# Designing a minibinder for a ribonuclease P protein

The target was the ribonuclease P protein component from Candidatus Collierbacteria.

Target sequence: MALARAHRLSLRFERDRLNKVGKTVFGKFFTLVVADTPENNKSQSPRLAILLSKKTAPLATDRNKIKRITSALVEDIFSLISPKDYLLIPKKQVLIEDHQSLIEDLKNIFSK

Starting binder sequence: HEEEEAEEFVRLLFNNPELREAAKRFLEYAAKEQGNEEAESALDIFEAVEEDPDDEDLFFALMLLMREFLRNFAQ

All structures and binding outcomes described here are predictions, with no experimental measurements behind them.

## Trial 1

E37→D, in helix 3 of the binder, was predicted to make no real difference to binding. The substitution shortened an acidic side chain by one methylene group. Neither the starting design nor the variant could be placed reliably on the target, so there were no contacts to compare. The starting design remained the parent sequence, the best so far and the basis for the next trial.

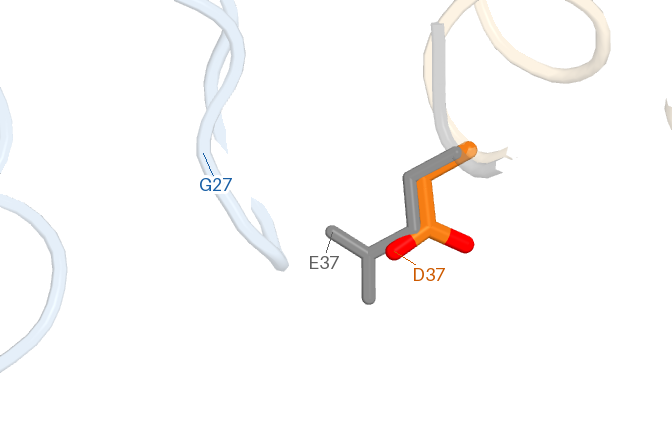
E37→D near target G27, with the old side chain in gray, the new one in orange and the target in blue. Only one of the repeated predictions is pictured each time, with dashes for its possible hydrogen bonds; some don't hold up in repeat predictions, and the text doesn't count them.

## Trial 2

For E37→D + D52→E + L64→V, the predicted outcome was essentially no change in affinity. The two additional substitutions lengthened an acidic side chain in a binder loop and shortened a hydrophobic one in helix 4. The binding mode stayed uncertain, and the individual effects could not be separated. None of the three was kept.

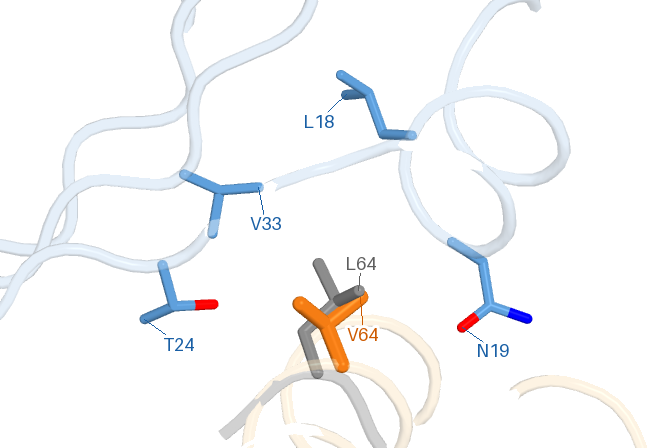
L64→V with target L18, N19, T24 and V33.

## Trial 3

The D52→E variant was predicted to bind the target better. The binder now adopted a well-defined position, in which E52 packed against target K54 and formed a hydrogen bond to its backbone. Glutamate carries the same charge as aspartate, so the gain probably came from its longer reach toward this lysine-rich target loop. The variant became the parent sequence.

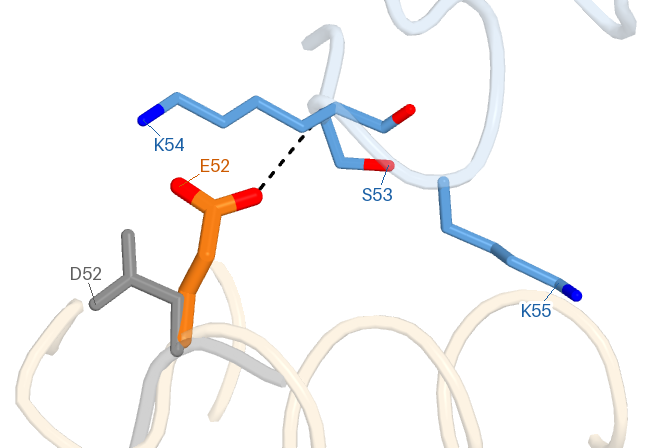
D52→E with target S53, K54 and K55.

## Trial 4

S41→E made predicted binding much weaker. In helix 3, S41 had rested against target F26 and formed a hydrogen bond to target K91, whereas the variant had no dependable binding mode. A glutamate might seem a natural partner for lysine, but the space beside the aromatic ring may have been too tight for it. S41 was retained.

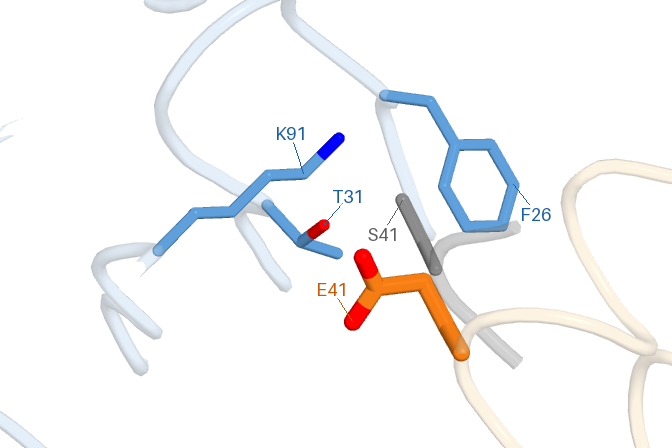
S41→E with target F26, T31 and K91.

## Trial 5

For L64→V alone, the prediction was a loss of affinity. L64 had packed against target N19 and V33, and with valine the complex was no longer modelled with confidence. Valine is shorter and less favorable in a helix, either of which could have loosened the fit. This cost may also have masked the benefit of D52→E in trial 2. Leucine stayed.

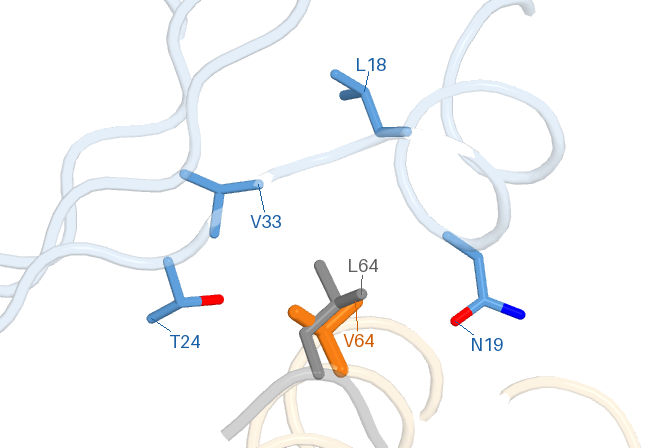
L64→V with target L18, N19, T24 and V33.

## Trial 6

The E47→D variant was expected to bind worse. E47, in helix 3, had lain against target K55 and formed a salt bridge with it. Aspartate preserved the charge but left the binder's placement uncertain, suggesting that the carboxylate needed the full length of glutamate to meet the lysine. The substitution was dropped.

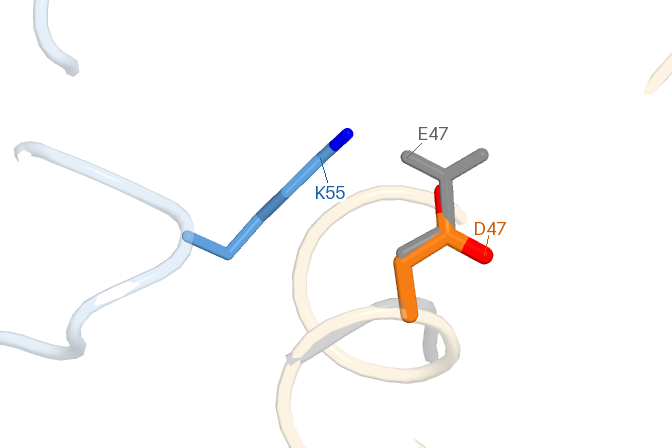
E47→D with target K55.

## Trial 7

E38→D + E52→D + D57→E weakened modelled binding greatly, and no reliable complex remained. In the parent sequence, E38 had touched target F26, E52 had engaged target K54, and D57 in helix 4 had packed against target L11 while forming a salt bridge with target R15.

All three substitutions conserved charge, which pointed to side-chain geometry as the cause. Undoing the gain of trial 3 probably contributed, but the effects at positions 38 and 57 were not isolated. The set was discarded.

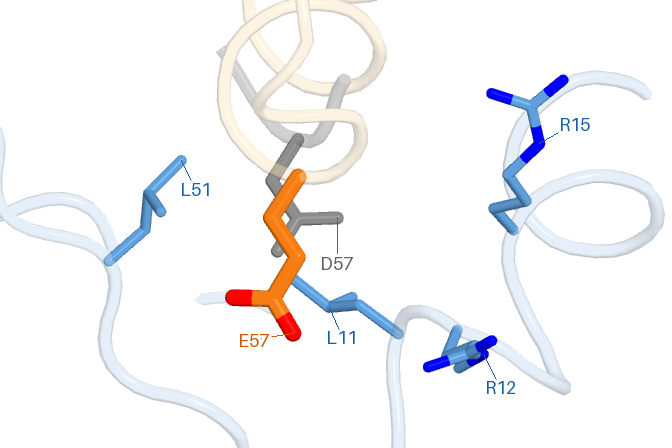
D57→E with target L11, R12, R15 and L51.

## Trial 8

With L64→Y, the computed outcome was a large loss of affinity. Leucine had fitted against target N19 and V33, but the tyrosine variant found no convincing position on the target. A rigid ring with a polar hydroxyl was probably too bulky for the site. With valine also disfavored, the position appeared to need an intermediate size, and L64 was kept.

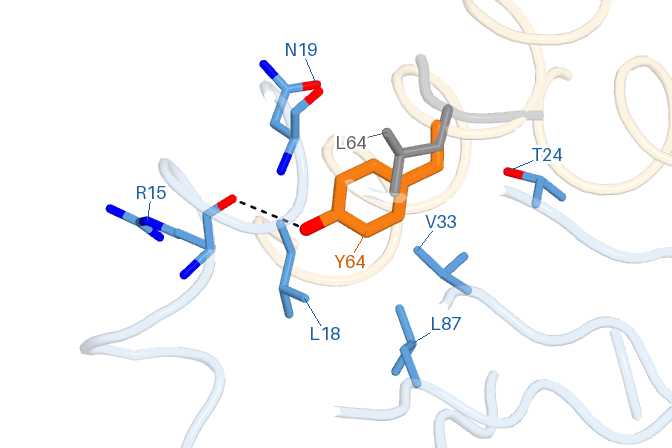
L64→Y with target R15, L18, N19, T24, V33 and L87.

## Trial 9

The F60→M variant was predicted to bind far better. M60, in helix 4, packed against the same target residues as phenylalanine had: R15, L18 and N19. Elsewhere, binder L64 gained contact with target G22 and binder L65 with target T24, while binder E51 lost contact with target K55.

Methionine is slimmer and more flexible than phenylalanine, and it may have let helix 4 settle more closely along the target. The variant became the parent sequence, now carrying D52→E + F60→M.

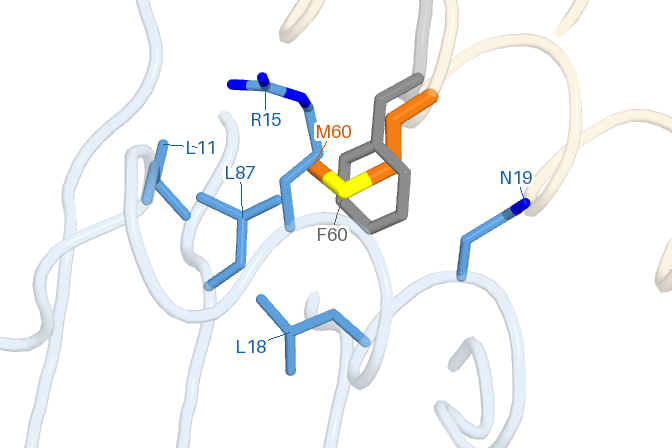
F60→M with target L11, R15, L18, N19 and L87.

## Trial 10

E68→Q was predicted to make binding much weaker. Both side chains packed against target T24 and F26 from helix 4, so the contacts did not explain the loss. The substitution removed a negative charge facing a basic protein, although that was only a possible cause. The parent sequence was unchanged.

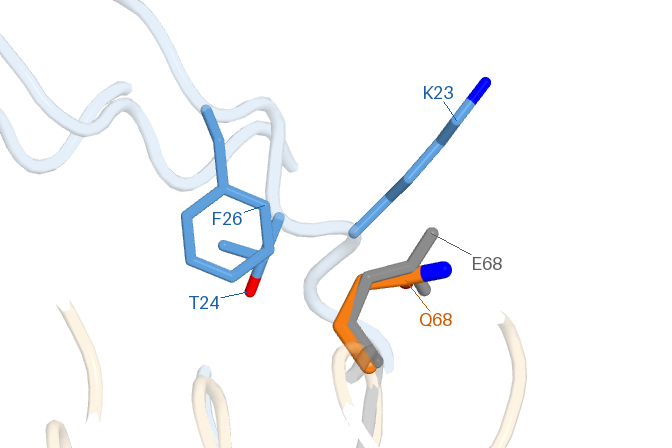
E68→Q with target K23, T24 and F26.

## Trial 11

For L64→V in the M60 background, the predicted result was lower affinity. L64 had packed against target L18, N19, G22 and V33, and its backbone had formed a hydrogen bond to target T24. V64 kept only the contacts with N19 and V33. Binder M60 picked up a contact with target L87, but this apparently did not compensate for valine's poorer coverage of the site. The variant was set aside.

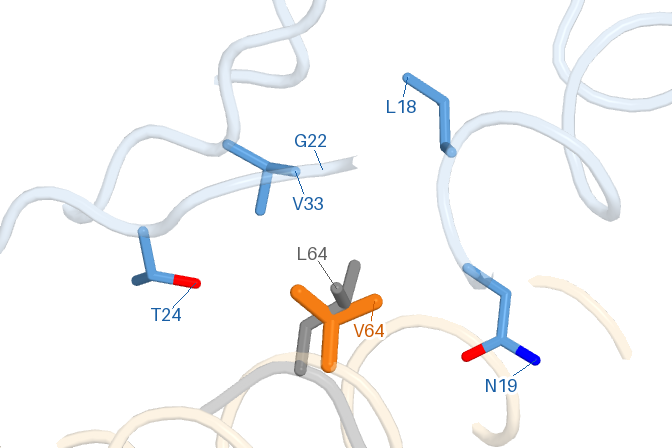
L64→V with target L18, N19, G22, T24 and V33.

## Trial 12

The R67→N variant bound far worse in the prediction. R67 had reached from helix 4 to form a hydrogen bond with the backbone of target N19, whereas N67 made no persistent contact with the target. Binder E51 regained its contact with target K55, without rescuing the design. Asparagine can also donate hydrogen bonds, but it was probably too short to span the gap. R67 was retained.

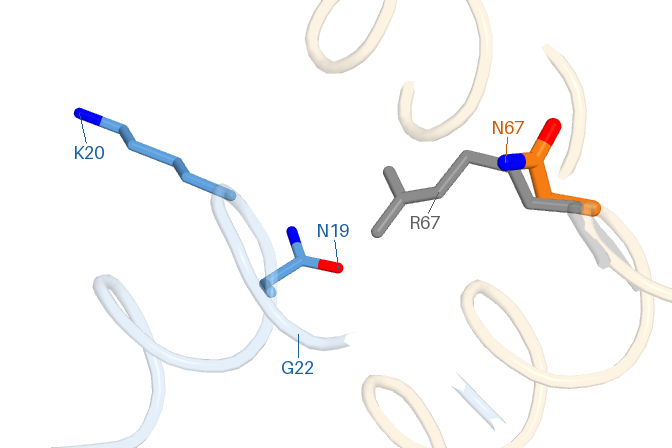
R67→N with target N19, K20 and G22.

## Trial 13

E40→A + L65→A + E68→Q made predicted binding stronger. Position 40, in helix 3, had no lasting target contact before or after. In helix 4, L65 had packed against target T24, F26 and T31, while A65 touched only F26. Q68 kept the packing against target T24 and F26 and added a hydrogen bond to the T24 backbone.

E68→Q alone had been strongly unfavorable, so its accompanying substitutions mattered. One possibility is that the smaller residue at 65 let glutamine approach the target strand, but a contribution from A40 could not be excluded. All three entered the parent sequence together.

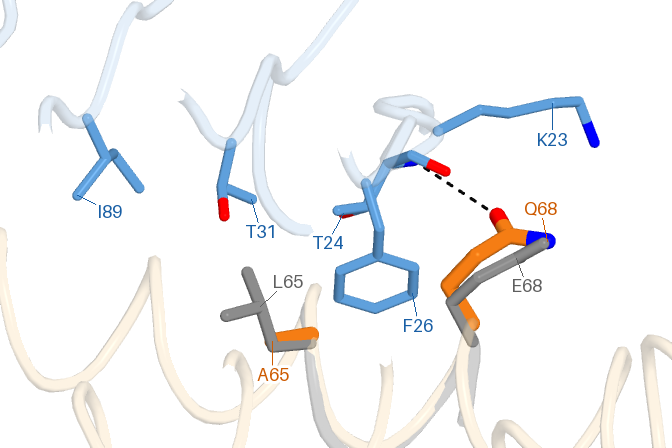
L65→A + E68→Q with target K23, T24, F26, T31 and I89.

## Trial 14

For E37→D in the new parent sequence, the calculation gave no appreciable change in affinity. Neither glutamate nor aspartate made a stable contact with the target. Side-chain length presumably mattered little because the position lay outside the interface. E37 was left in place.

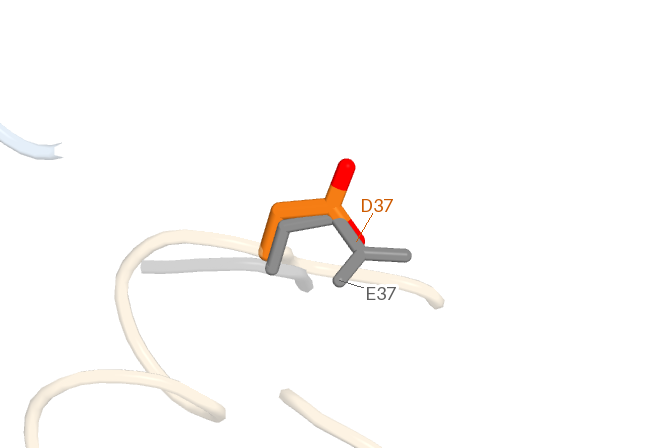
E37→D, with no target residue close enough to be drawn.

## Trial 15

The E52→Y variant was expected to bind much worse. E52 had packed against target K54 and bonded to its backbone, and with tyrosine the binder's placement became unreliable. Aspartate had offered the charge without the length, while tyrosine offered bulk without the charge. The loop thus appeared to need both the reach and the carboxylate of glutamate, which was kept.

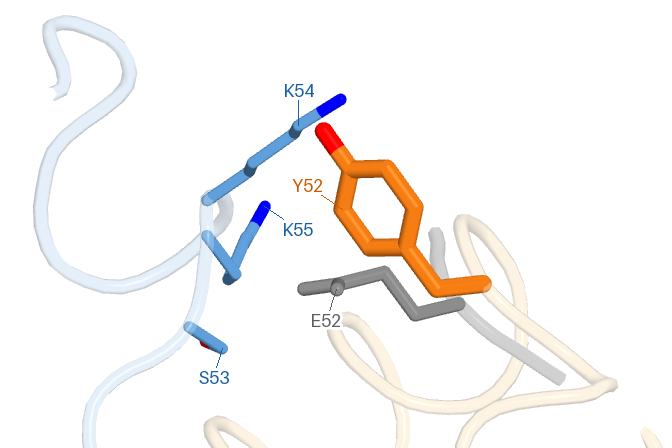
E52→Y with target S53, K54 and K55.

## Trial 16

E51→K made computed binding far weaker. E51, at the end of helix 3, had packed against target K54, and the variant had no well-defined binding mode. Reversing the charge beside target K54 and K55 probably turned attraction into repulsion, even though E51 had formed no salt bridge. The substitution was not adopted.

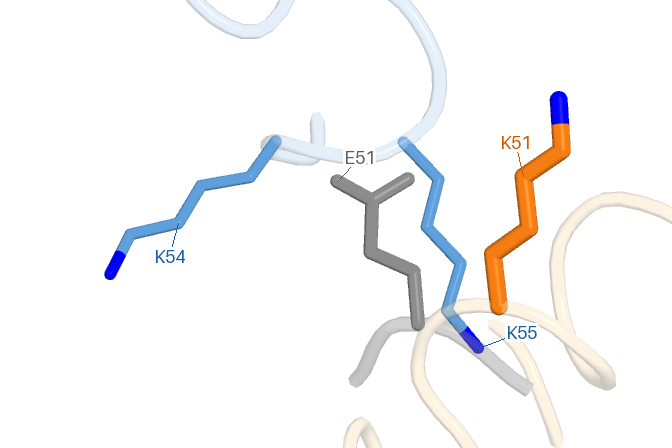
E51→K with target K54 and K55.

## Trial 17

For E51→Q + E56→P + L64→V, the predicted outcome was a loss of affinity. Q51 touched target K55 instead of K54. In helix 4, P56 still packed against target R15 but could not form the salt bridge that E56 had made. V64 kept target N19 and G22 and gained K23, but lost L18, V33 and the hydrogen bond to T24. Elsewhere, binder D44 gained a salt bridge with target K55, and binder A65 lost contact with target F26.

The missing R15 salt bridge and the altered packing at 64 were both plausible causes, but this trial could not apportion the loss. The parent sequence stood.

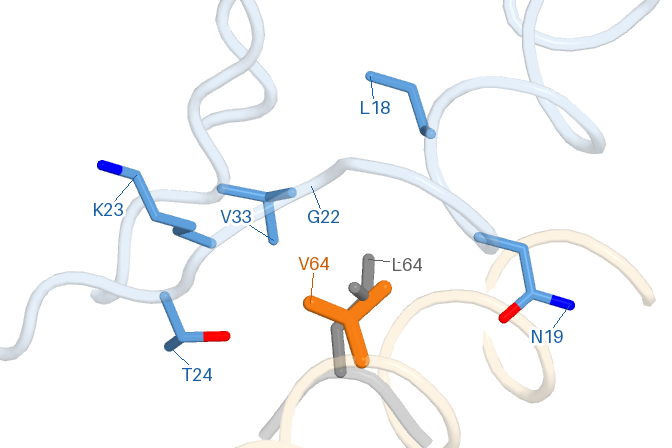
L64→V with target L18, N19, G22, K23, T24 and V33.

## Trial 18

The L64→Y variant was predicted to bind far worse. L64 had contacted target L18, N19, G22 and V33, with a hydrogen bond from its backbone to target T24. With tyrosine, no trustworthy complex was obtained. As in trial 8, the ring was probably too large, and the intervening substitutions had apparently made no room for it. Leucine was retained.

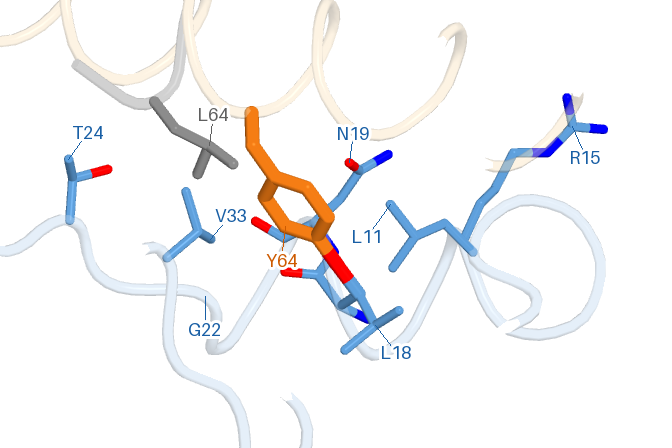
L64→Y with target L11, R15, L18, N19, G22, T24 and V33.

## The final design

The best design was the variant from trial 13, which differed from the start by E40→A + D52→E + F60→M + L65→A + E68→Q. It had a confidently modelled interface and was predicted to bind far better than the starting design.

Final binder sequence: HEEEEAEEFVRLLFNNPELREAAKRFLEYAAKEQGNEEAASALDIFEAVEEEPDDEDLFMALMLAMRQFLRNFAQ

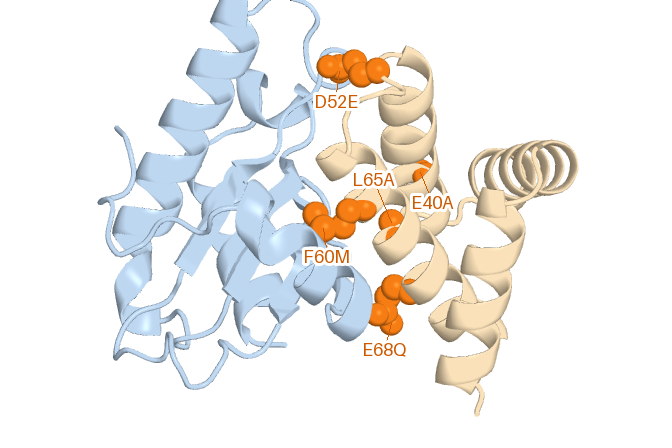
The final complex, with the target in pale blue, the binder in pale orange and the side chains that differ from the start as orange spheres.

## What the target asks of a binder

Along binder helix 4, the predictions favored aliphatic side chains of moderate size: methionine at 60 against target R15, L18 and N19, and leucine at 64 against target L18, N19, G22 and V33. They also favored a long hydrogen-bond donor at 67, where arginine reached the backbone of target N19 and G22. Binder E56 and D57 paired with target R15, and L58 packed against target L51 and S53, although none of these three was tested alone.

At the target's K54 and K55 loop, the models favored glutamates at binder positions 47, 51 and 52. Around target F26, they favored the small S41, which also bonded to target K91. A65 and Q68 suited this region as part of a set with A40, whereas Q68 alone did not.

The predictions argued against aromatic rings at 52, 60 and 64, shorter side chains at 47, 52, 64 and 67, glutamate at 41 and lysine at 51. Overall, they favored acidic groups with the right reach for the target's basic residues, alongside packing residues that filled their sites without crowding them.